# Tuning a minibinder against a Pontibacter DUF4168 domain-containing protein

Target sequence: MVLLKKGTIAAAFVVASMFAGQAAFAQDTEAPITKEQLEAVEFSDDELSKFIKANTAAVELEKQGREAVVTTIEGTGLTVDRFNELAQANRDKKLDEVAKDDEKKAFGDAVRGVLKLRPENKQKVEKAITDQGLTLEQYNKIHAAFQKDKAVQAKVQLLLQEK

Starting binder: NDLKEYLEKAEKEFKKLKELKKKAKDESSKKLVELLFRLKFNDFVDEVSDNADDDDDYIDVIPFAPPLLSAFYDDDDDDFFFFFLFF

Predicted structure:
């Protein structure tokens, strides 16, 4: 029986392809990206700078969301350390062996509570993107290109050096 | 089984990014690797979340996020491990 939904194989294939396109950090093994390749990048320096700023804001939002996650976990009666132990046991498919019955219930409640925070955080991240002056469509195009296009990666790296 | 295989391959690729981060000698190269990891990990979480129809599906997938985080971050960084465990 398929455990995940349609598109799972396609998603994993995309992940593998993304890793194969990371020549920007492997400058030692290949010729550098040329000035002509950098100039051919379809995104302006301004658009890429907004992309960088949007991701910086998103990181700050993720850090701020950490307290909400801690509060949610502790609200079930678990400490964060115990939650992490149970998460590892669940990863090893040993949750039933490691968790007491009340802890197993609390772990499930904590996971579900944390999942409810995700849509709220996603909305905040989307607002942070549009606050930088990018549409979500523009952001998604840059996001996809950055993960696979060596010239885009190189141009982003140059912009990161300016700060 | 097929999902587990894909996740194990992704874990290897995130370990390669960890090695590239260690080889990076300036701050911009480290920031670039961090940005790539964050975007690839968030895409993984989004894809899994979009395909989960109920909470039970998502609970079964959560066990695969910690290996991906550990493949990129050091194990003794509890602040990052905890937050990224679910996202």
């Amino acid at each position: 029986m398929v455990l995940l939904k349609k598109g799972t194989i396609a998603a994993a294939f995309v992940v593998a392809s993304m890793f194969a396109g990371q020549a920007a950090f492997a400058q030692d093994t290949e010729a550098p990206i040329t000035k002509e390749q950098l100039e051919a990048v379809e995104f302006s320096d301004d658009e890429l700078s907004k992309f960088i700023k949007a991701n910086t804001a998103a990181v700050e939002l993720e850090k701020q969301g950490r307290e909400a996650v801690v509060t949610t976990i502790e609200g079930t009666g678990l400490t964060v350390d115990r939650f992490n132990e149970l998460a590892q046991a669940n990863r090893d498919k040993k949750l039933d062996e490691v968790a007491k019955d009340d802890e197993k219930k609390a772990f499930g409640d904590a996971v579900r509570g944390v999942l409810k925070l995700r849509p709220e955080n996603k909305q905040k991240v989307e607002k942070a993107i549009t606050d930088q002056g990018l549409t979500l469509e523009q952001y998604n195009k840059i996001h996809a290109a950055f993960q696979k296009d060596k010239a885009v990666q190189a141009k982003v790296q140059l912009l990161l050096q300016e700060k | 089984n097929d999902l587990k295989e894909y996740l194990e391959k992704a874990e290897k690729e995130f370990k390669k990014l960890k090695e590239l981060k260690k080889k990076a000698k300036d701050e911009s190269s480290k920031k670039l690797v961090e940005l790539l990891f964050r975007l690839k990990f968030n895409d993984f979480v989004d894809e899994v979340s979009d395909n989960a129809d109920d909470d039970d599906d998502y609970i079964d997938v959560i066990p695969f996020a910690p290996p991906l985080l550990s493949a990129f971050y050091d194990d003794d960084d509890d602040d990052f491990f905890f937050f990224f465990l679910f996202f």

The site is largely helical, mixing hydrophobic side chains with polar and charged ones. Helix 2 of the 87-residue binder runs past target F146, H143 and R118, helix 1 meets target F19, and helix 3 lies against target V111 and L115.

All structures and binding effects here are computed, not measured. Each variant is compared with the parent, the best design so far, and replacements always refer to the binder.

## L32->V + S49->Y

Q: What happens when helix 2 takes L32->V + S49->Y?

A: The modelled interface improves, and this variant becomes the parent. V32 keeps the leucine's contacts with target F25, F146, V156 and Q157, giving up L160. S49 hydrogen-bonds to target R118, whereas Y49 lies against both R118 and L115. A ring suits these long side chains, though the binder also shifts and neither replacement can claim the gain alone.

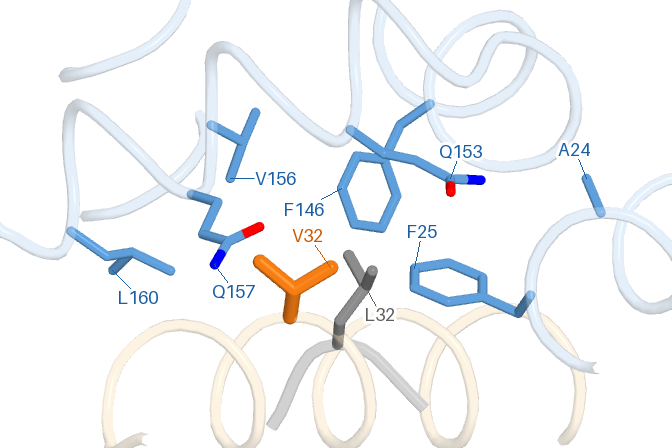
L32->V near target F146, V156 and Q157, with the old side chain gray, the new one orange and target residues blue. Dashes in these pictures mark polar contacts in a single prediction; the discussion ignores those that don't recur across predictions.

## S28->N + L39->F + K40->E + D54->E

Q: How does S28->N + L39->F + K40->E + D54->E fare?

A: It is predicted to diminish binding sharply. N28 lacks the serine's hydrogen bonds to target Q157 and Q161, and E40 loses the lysine's bond to the target M18 backbone. F39 adds contacts with target F51 and N55, while loop position 54 stays uninvolved. The lost hydrogen bonds may outweigh the extra packing.

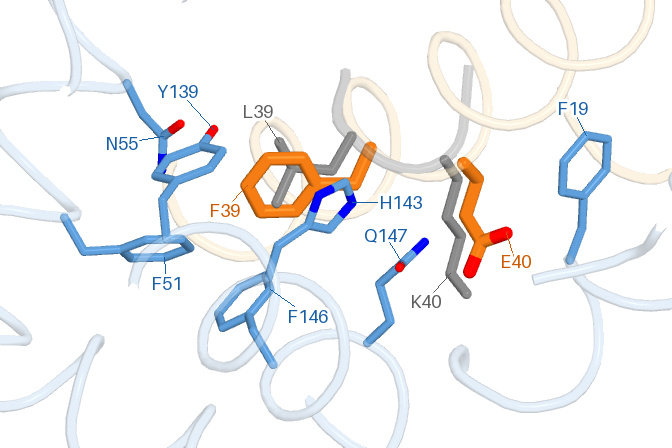
L39->F and K40->E with target F19, F51, H143 and F146.

## D2->E + D43->E

Q: Does lengthening two acids, D2->E + D43->E, matter?

A: The variant is inferior by the score. In helix 1, E2 loses the aspartate's hydrogen bond to target T8. In helix 2, E43 still bonds to target H143 and Q147, but the binder moves and I59 slips off target V111. Conserving charge need not conserve geometry.

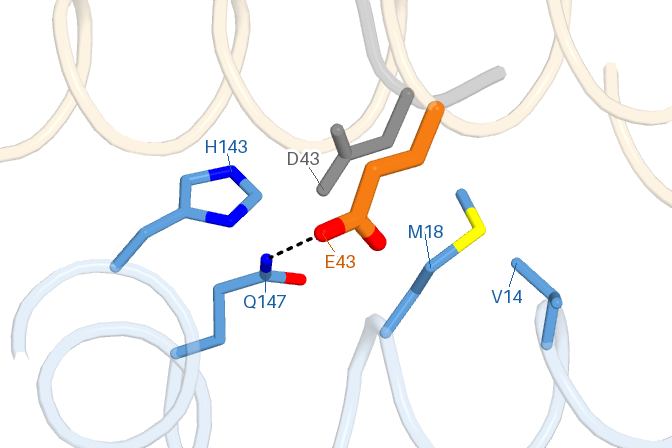
D43->E beside target H143 and Q147.

## D26->L + L36->V + Y49->F + S70->L

Q: What comes of D26->L + L36->V + Y49->F + S70->L?

A: The modelled interface deteriorates badly, leaving no reliable placement for the binder. In the parent, L36 rests on target F146 and Q147 and Y49 on target L115 and R118, while D26 and S70 hardly engage. Without trustworthy new contacts, the cause stays open.

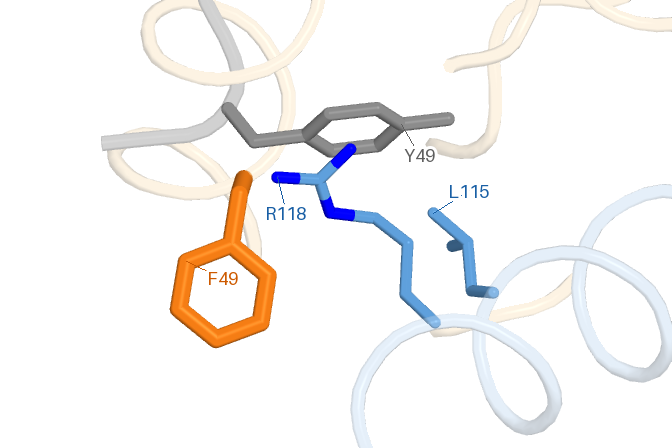
Y49->F near target L115 and R118, with the variant overlaid on the parent's pose.

## E13->N + D46->G

Q: What is the effect of E13->N + D46->G?

A: The pair is expected to reduce affinity. N13 in helix 1 gives up the glutamate's contacts with target F19 and Q22. G46 has no side chain to maintain the salt bridge to target R118, and glycine may also loosen helix 2.

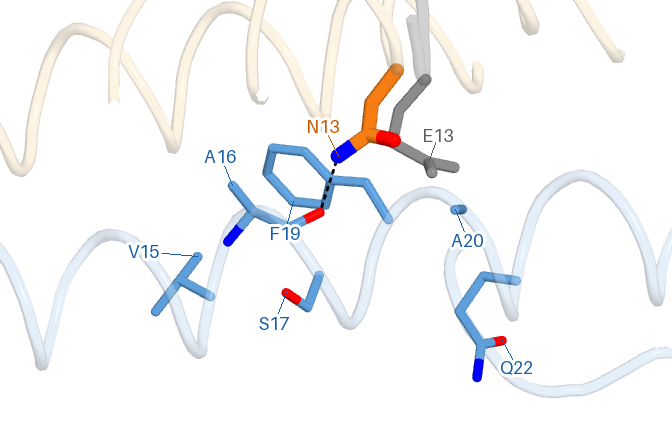
E13->N near target A16, F19 and Q22.

## L36->R + R38->Y + N42->R + P66->K

Q: Where does L36->R + R38->Y + N42->R + P66->K lead?

A: It is predicted to boost binding, and all four replacements carry forward. R36 keeps the leucine's contact with target F146 and trades Q147 for Q153. Y38 stays on target V59, exchanging a salt bridge to target E62 for packing and a hydrogen bond. Position 42 switches its hydrogen bond from E62 to target Y139. K66 in helix 3 only grazes target N84. Side chains that both pack and offer a polar tip plausibly suit this mixed surface, but the credit is shared.

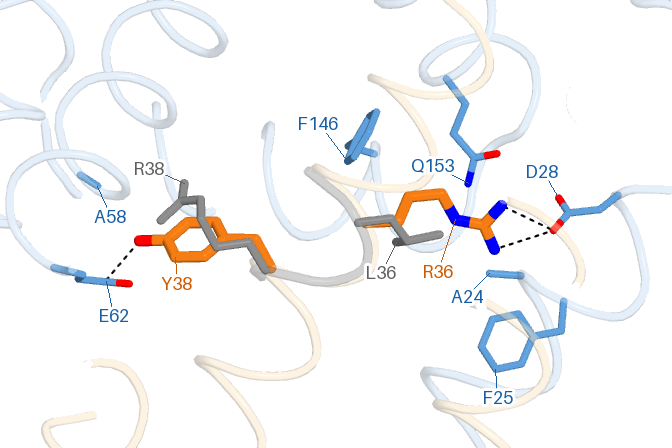
L36->R and R38->Y with target E62, F146 and Q153.

## L39->R + D43->S

Q: What does L39->R + D43->S do to helix 2?

A: Predicted binding diminishes greatly. L39 nestles among target F51, H143 and F146. R39 leaves both phenylalanines and bonds to target Y139, which binder R42 no longer does. S43 loses the hydrogen bond to target H143. This aromatic patch seems to prefer a compact hydrophobic partner.

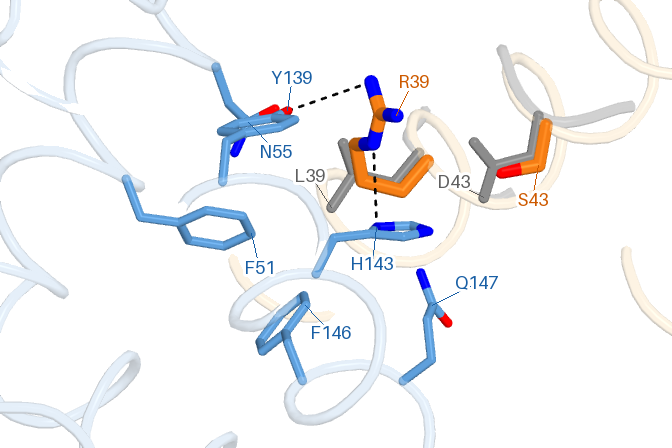
L39->R and D43->S among target F51, Y139, H143 and F146.

## I59->V + F87->L

Q: How do the smaller side chains of I59->V + F87->L compare?

A: The score is essentially unchanged, so the parent stays. V59 in helix 3 retains target N90, F107 and V111 and adds A87. At the binder's tail, L87 gives up the phenylalanine's contacts with target E62 and N121, suggesting that they contribute little.

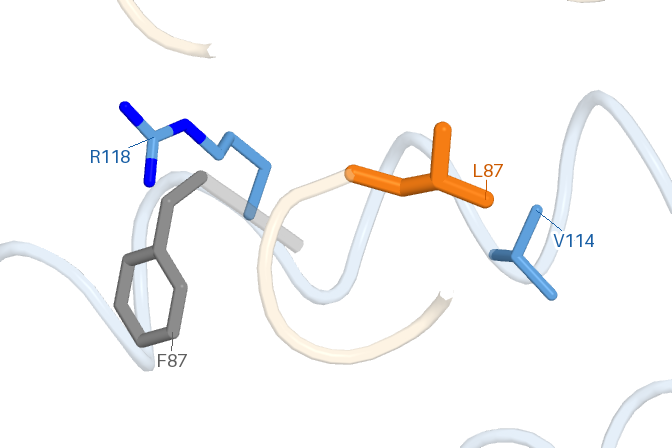
F87->L near target V114 and R118, with the parent overlaid on the new pose.

## L39->N + D57->E

Q: What follows from L39->N + D57->E?

A: The modelled interface deteriorates. N39 hydrogen-bonds to target N55 and H143 but abandons target F51 and F146, and binder R42 loses its bond to target Y139. Position 57 makes no lasting contact either way, so the likelier cause is at 39, where polar bonds appear a poor substitute for leucine's fit.

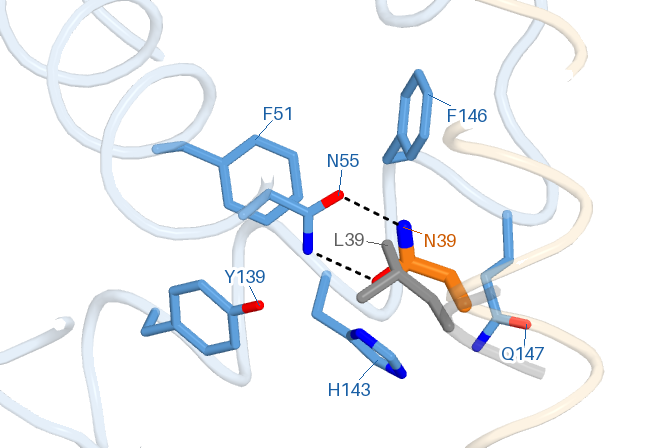
L39->N among target F51, N55, H143 and F146.

## D2->R + S29->I

Q: How does the model respond to D2->R + S29->I?

A: The variant is far inferior by the score. Position 2 is out of steady contact before and after. S29, early in helix 2, hydrogen-bonds to target Q157, which an isoleucine side chain cannot do. That loss may unsettle the pose, though the contacts hardly explain so large a drop.

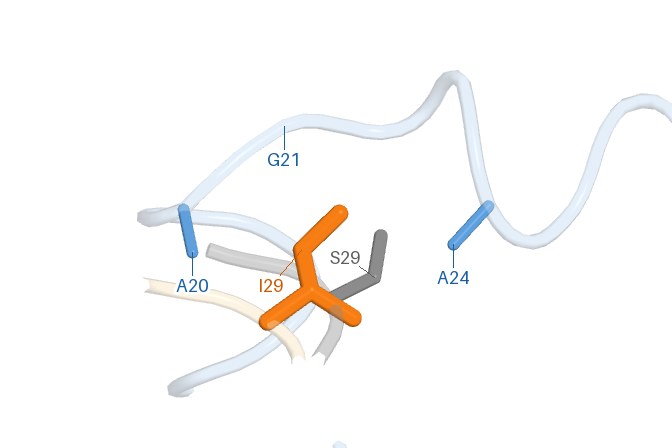
S29->I near target A20, G21 and A24, with the parent overlaid on the new pose.

## L35->I + Y49->R

Q: What does L35->I + Y49->R bring?

A: Affinity is expected to fall. I35 keeps target F146 but loses the leucine's contact with target N55. R49 leaves target L115 and puts a positive charge beside target R118 and K122, where repulsion is likely.

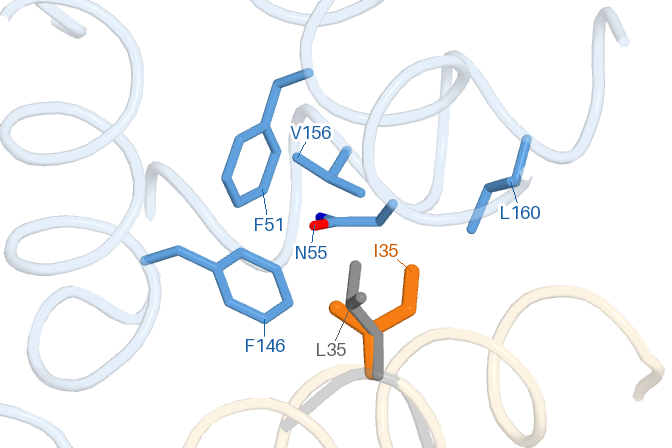
L35->I with target N55 and F146.

## L35->G + F87->L

Q: And L35->G + F87->L?

A: It is predicted to diminish binding. G35 loses target N55 and scarcely reaches F146, while L87 disengages from the target. Since F87->L was tolerated alongside I59->V, the missing leucine at 35 is the stronger suspect.

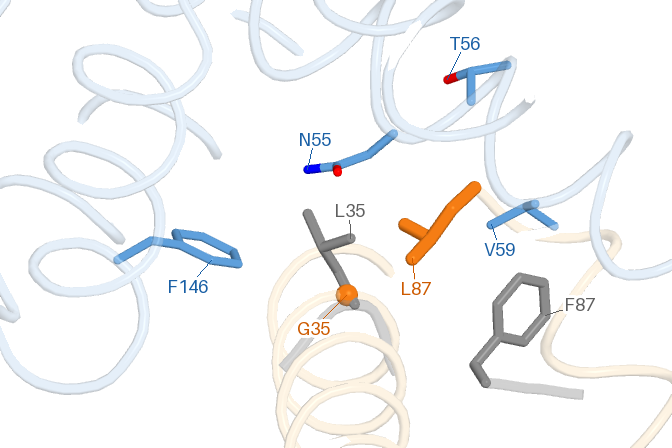
L35->G and F87->L, with target N55, V59 and F146 drawn and the parent overlaid on the new pose.

## L39->R + D46->N + E47->P + D50->Y

Q: What is the result of L39->R + D46->N + E47->P + D50->Y?

A: The modelled interface deteriorates severely, and no dependable pose emerges. The variant removes the leucine that sits against target F51 and F146 and the acid that pairs with target R118. E47 and D50 have no steady partners in the parent, but proline could disrupt helix 2. Any of these might contribute.

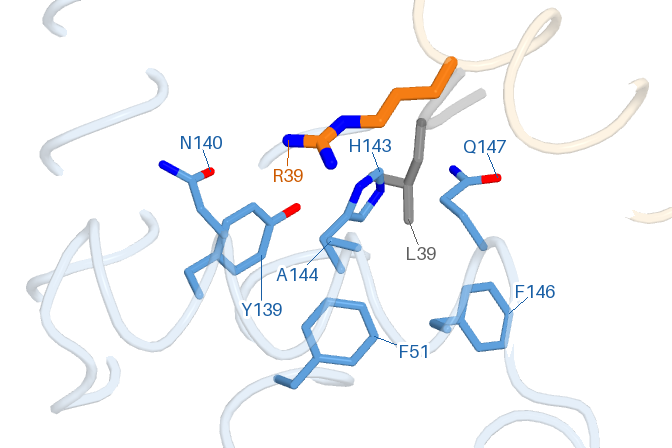
L39->R near target F51, H143 and F146.

## D26->N + F87->L

Q: How does D26->N + F87->L compare with the parent?

A: Expected affinity holds about level, and the parent stands. Loop position 26 only brushes target Q157 in either form. L87 again lets go of target E62 and N121, further evidence that the terminal ring is dispensable.

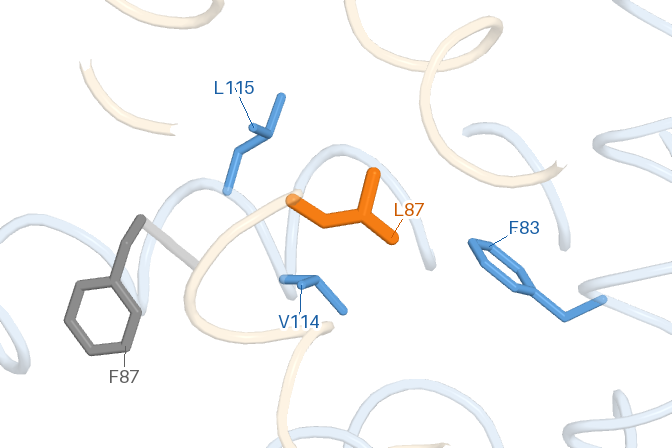
F87->L near target V114 and L115, with the parent overlaid on the new pose.

## K4->E + D55->E

Q: What do the glutamates of K4->E + D55->E do?

A: They are expected to enhance affinity, and both join the parent. K4 in helix 1 has no steady partner, whereas E4 forms a salt bridge with target R91. D55 in helix 3 barely reaches the target, but the longer E55 lies against target V111 and pairs with R112. Charge matching is a plausible explanation, though the pose shifts too.

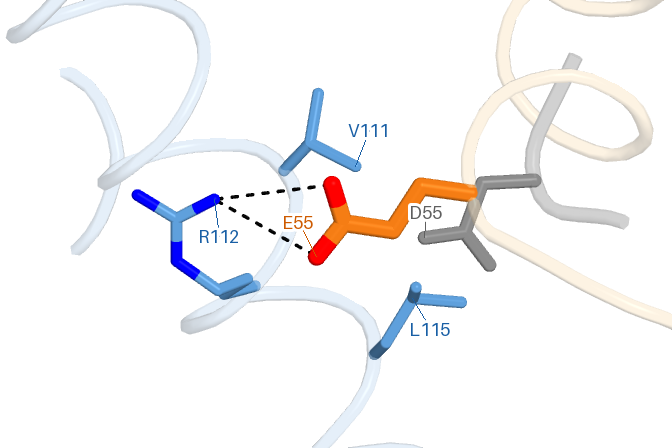
D55->E with target V111, R112 and L115.

## Y38->R + D57->E + F81->D + F82->P

Q: What about Y38->R + D57->E + F81->D + F82->P?

A: The modelled interface is about as good as before, so none is kept. R38 stays on target V59 and restores the salt bridge to E62. Position 57 moves from target V2 to I9. In helix 4, D81 gains a salt bridge to target R66, while position 82 stays clear. A new ion pair does not guarantee a net gain.

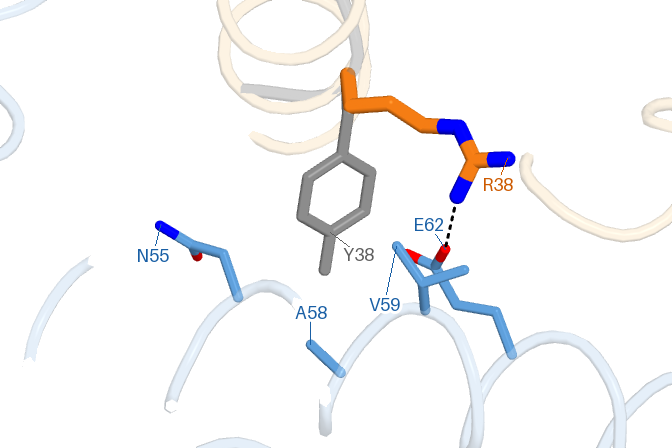
Y38->R beside target V59 and E62.

## L35->A + F64->G + F80->Y + F83->Y

Q: How does L35->A + F64->G + F80->Y + F83->Y turn out?

A: It is inferior by the score. A35 keeps target F146 but loses N55, and G64 in helix 3 nearly loses target R91. In helix 4, Y80 newly touches target V70, while Y83 settles against target V69, I73, V80 and F83 and hydrogen-bonds to N84. These gains apparently cannot offset the trimmed side chains.

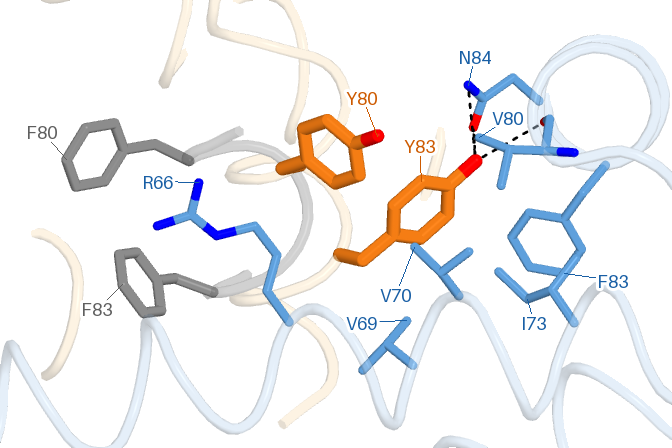
F80->Y and F83->Y near target V69, V70, I73 and N84, with the parent overlaid on the new pose.

## What this target wants

The best design carries K4->E + L32->V + L36->R + R38->Y + N42->R + S49->Y + D55->E + P66->K. It is far superior to the start by the score, with a confidently predicted interface.

Final binder: NDLEEYLEKAEKEFKKLKELKKKAKDESSKKVVELRFYLKFRDFVDEVYDNADDEDDYIDVIPFAKPLLSAFYDDDDDDFFFFFLFF

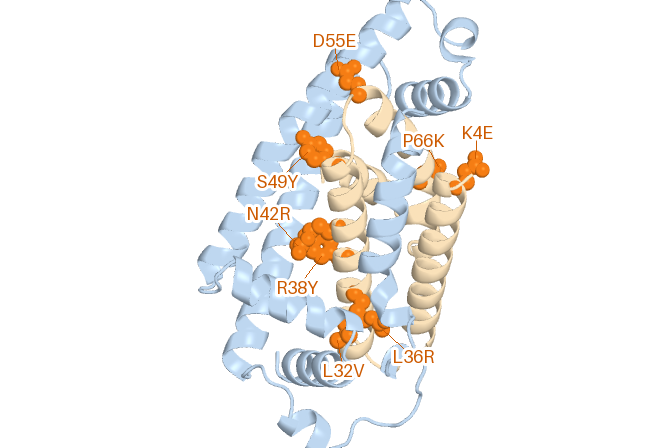
The final complex, with the target pale blue, the binder pale orange and side chains that differ from the start as orange spheres.

The predictions favor a hydrophobic strip on binder helix 2, with V32, L35 and L39 against target F146. Every variant replacing either leucine fares worse, though always alongside other changes. Around that strip, they favor hydrogen bonds from S28, S29, R42 and D43 to target Q161, Q157, Y139 and H143, respectively. Position 38 appears to accept tyrosine or arginine opposite target E62.

They also favor acids facing the target's arginines: E4 at R91, D46 at R118 and E55 at R112. Y49 covers target L115 and R118, and isoleucine or valine at 59 fits against target F107 and V111. The binder's terminal residue looks more forgiving.

The same predictions argue against shrinking L35, making position 39 polar, removing the hydroxyl at 29, or placing a positive charge beside target R118.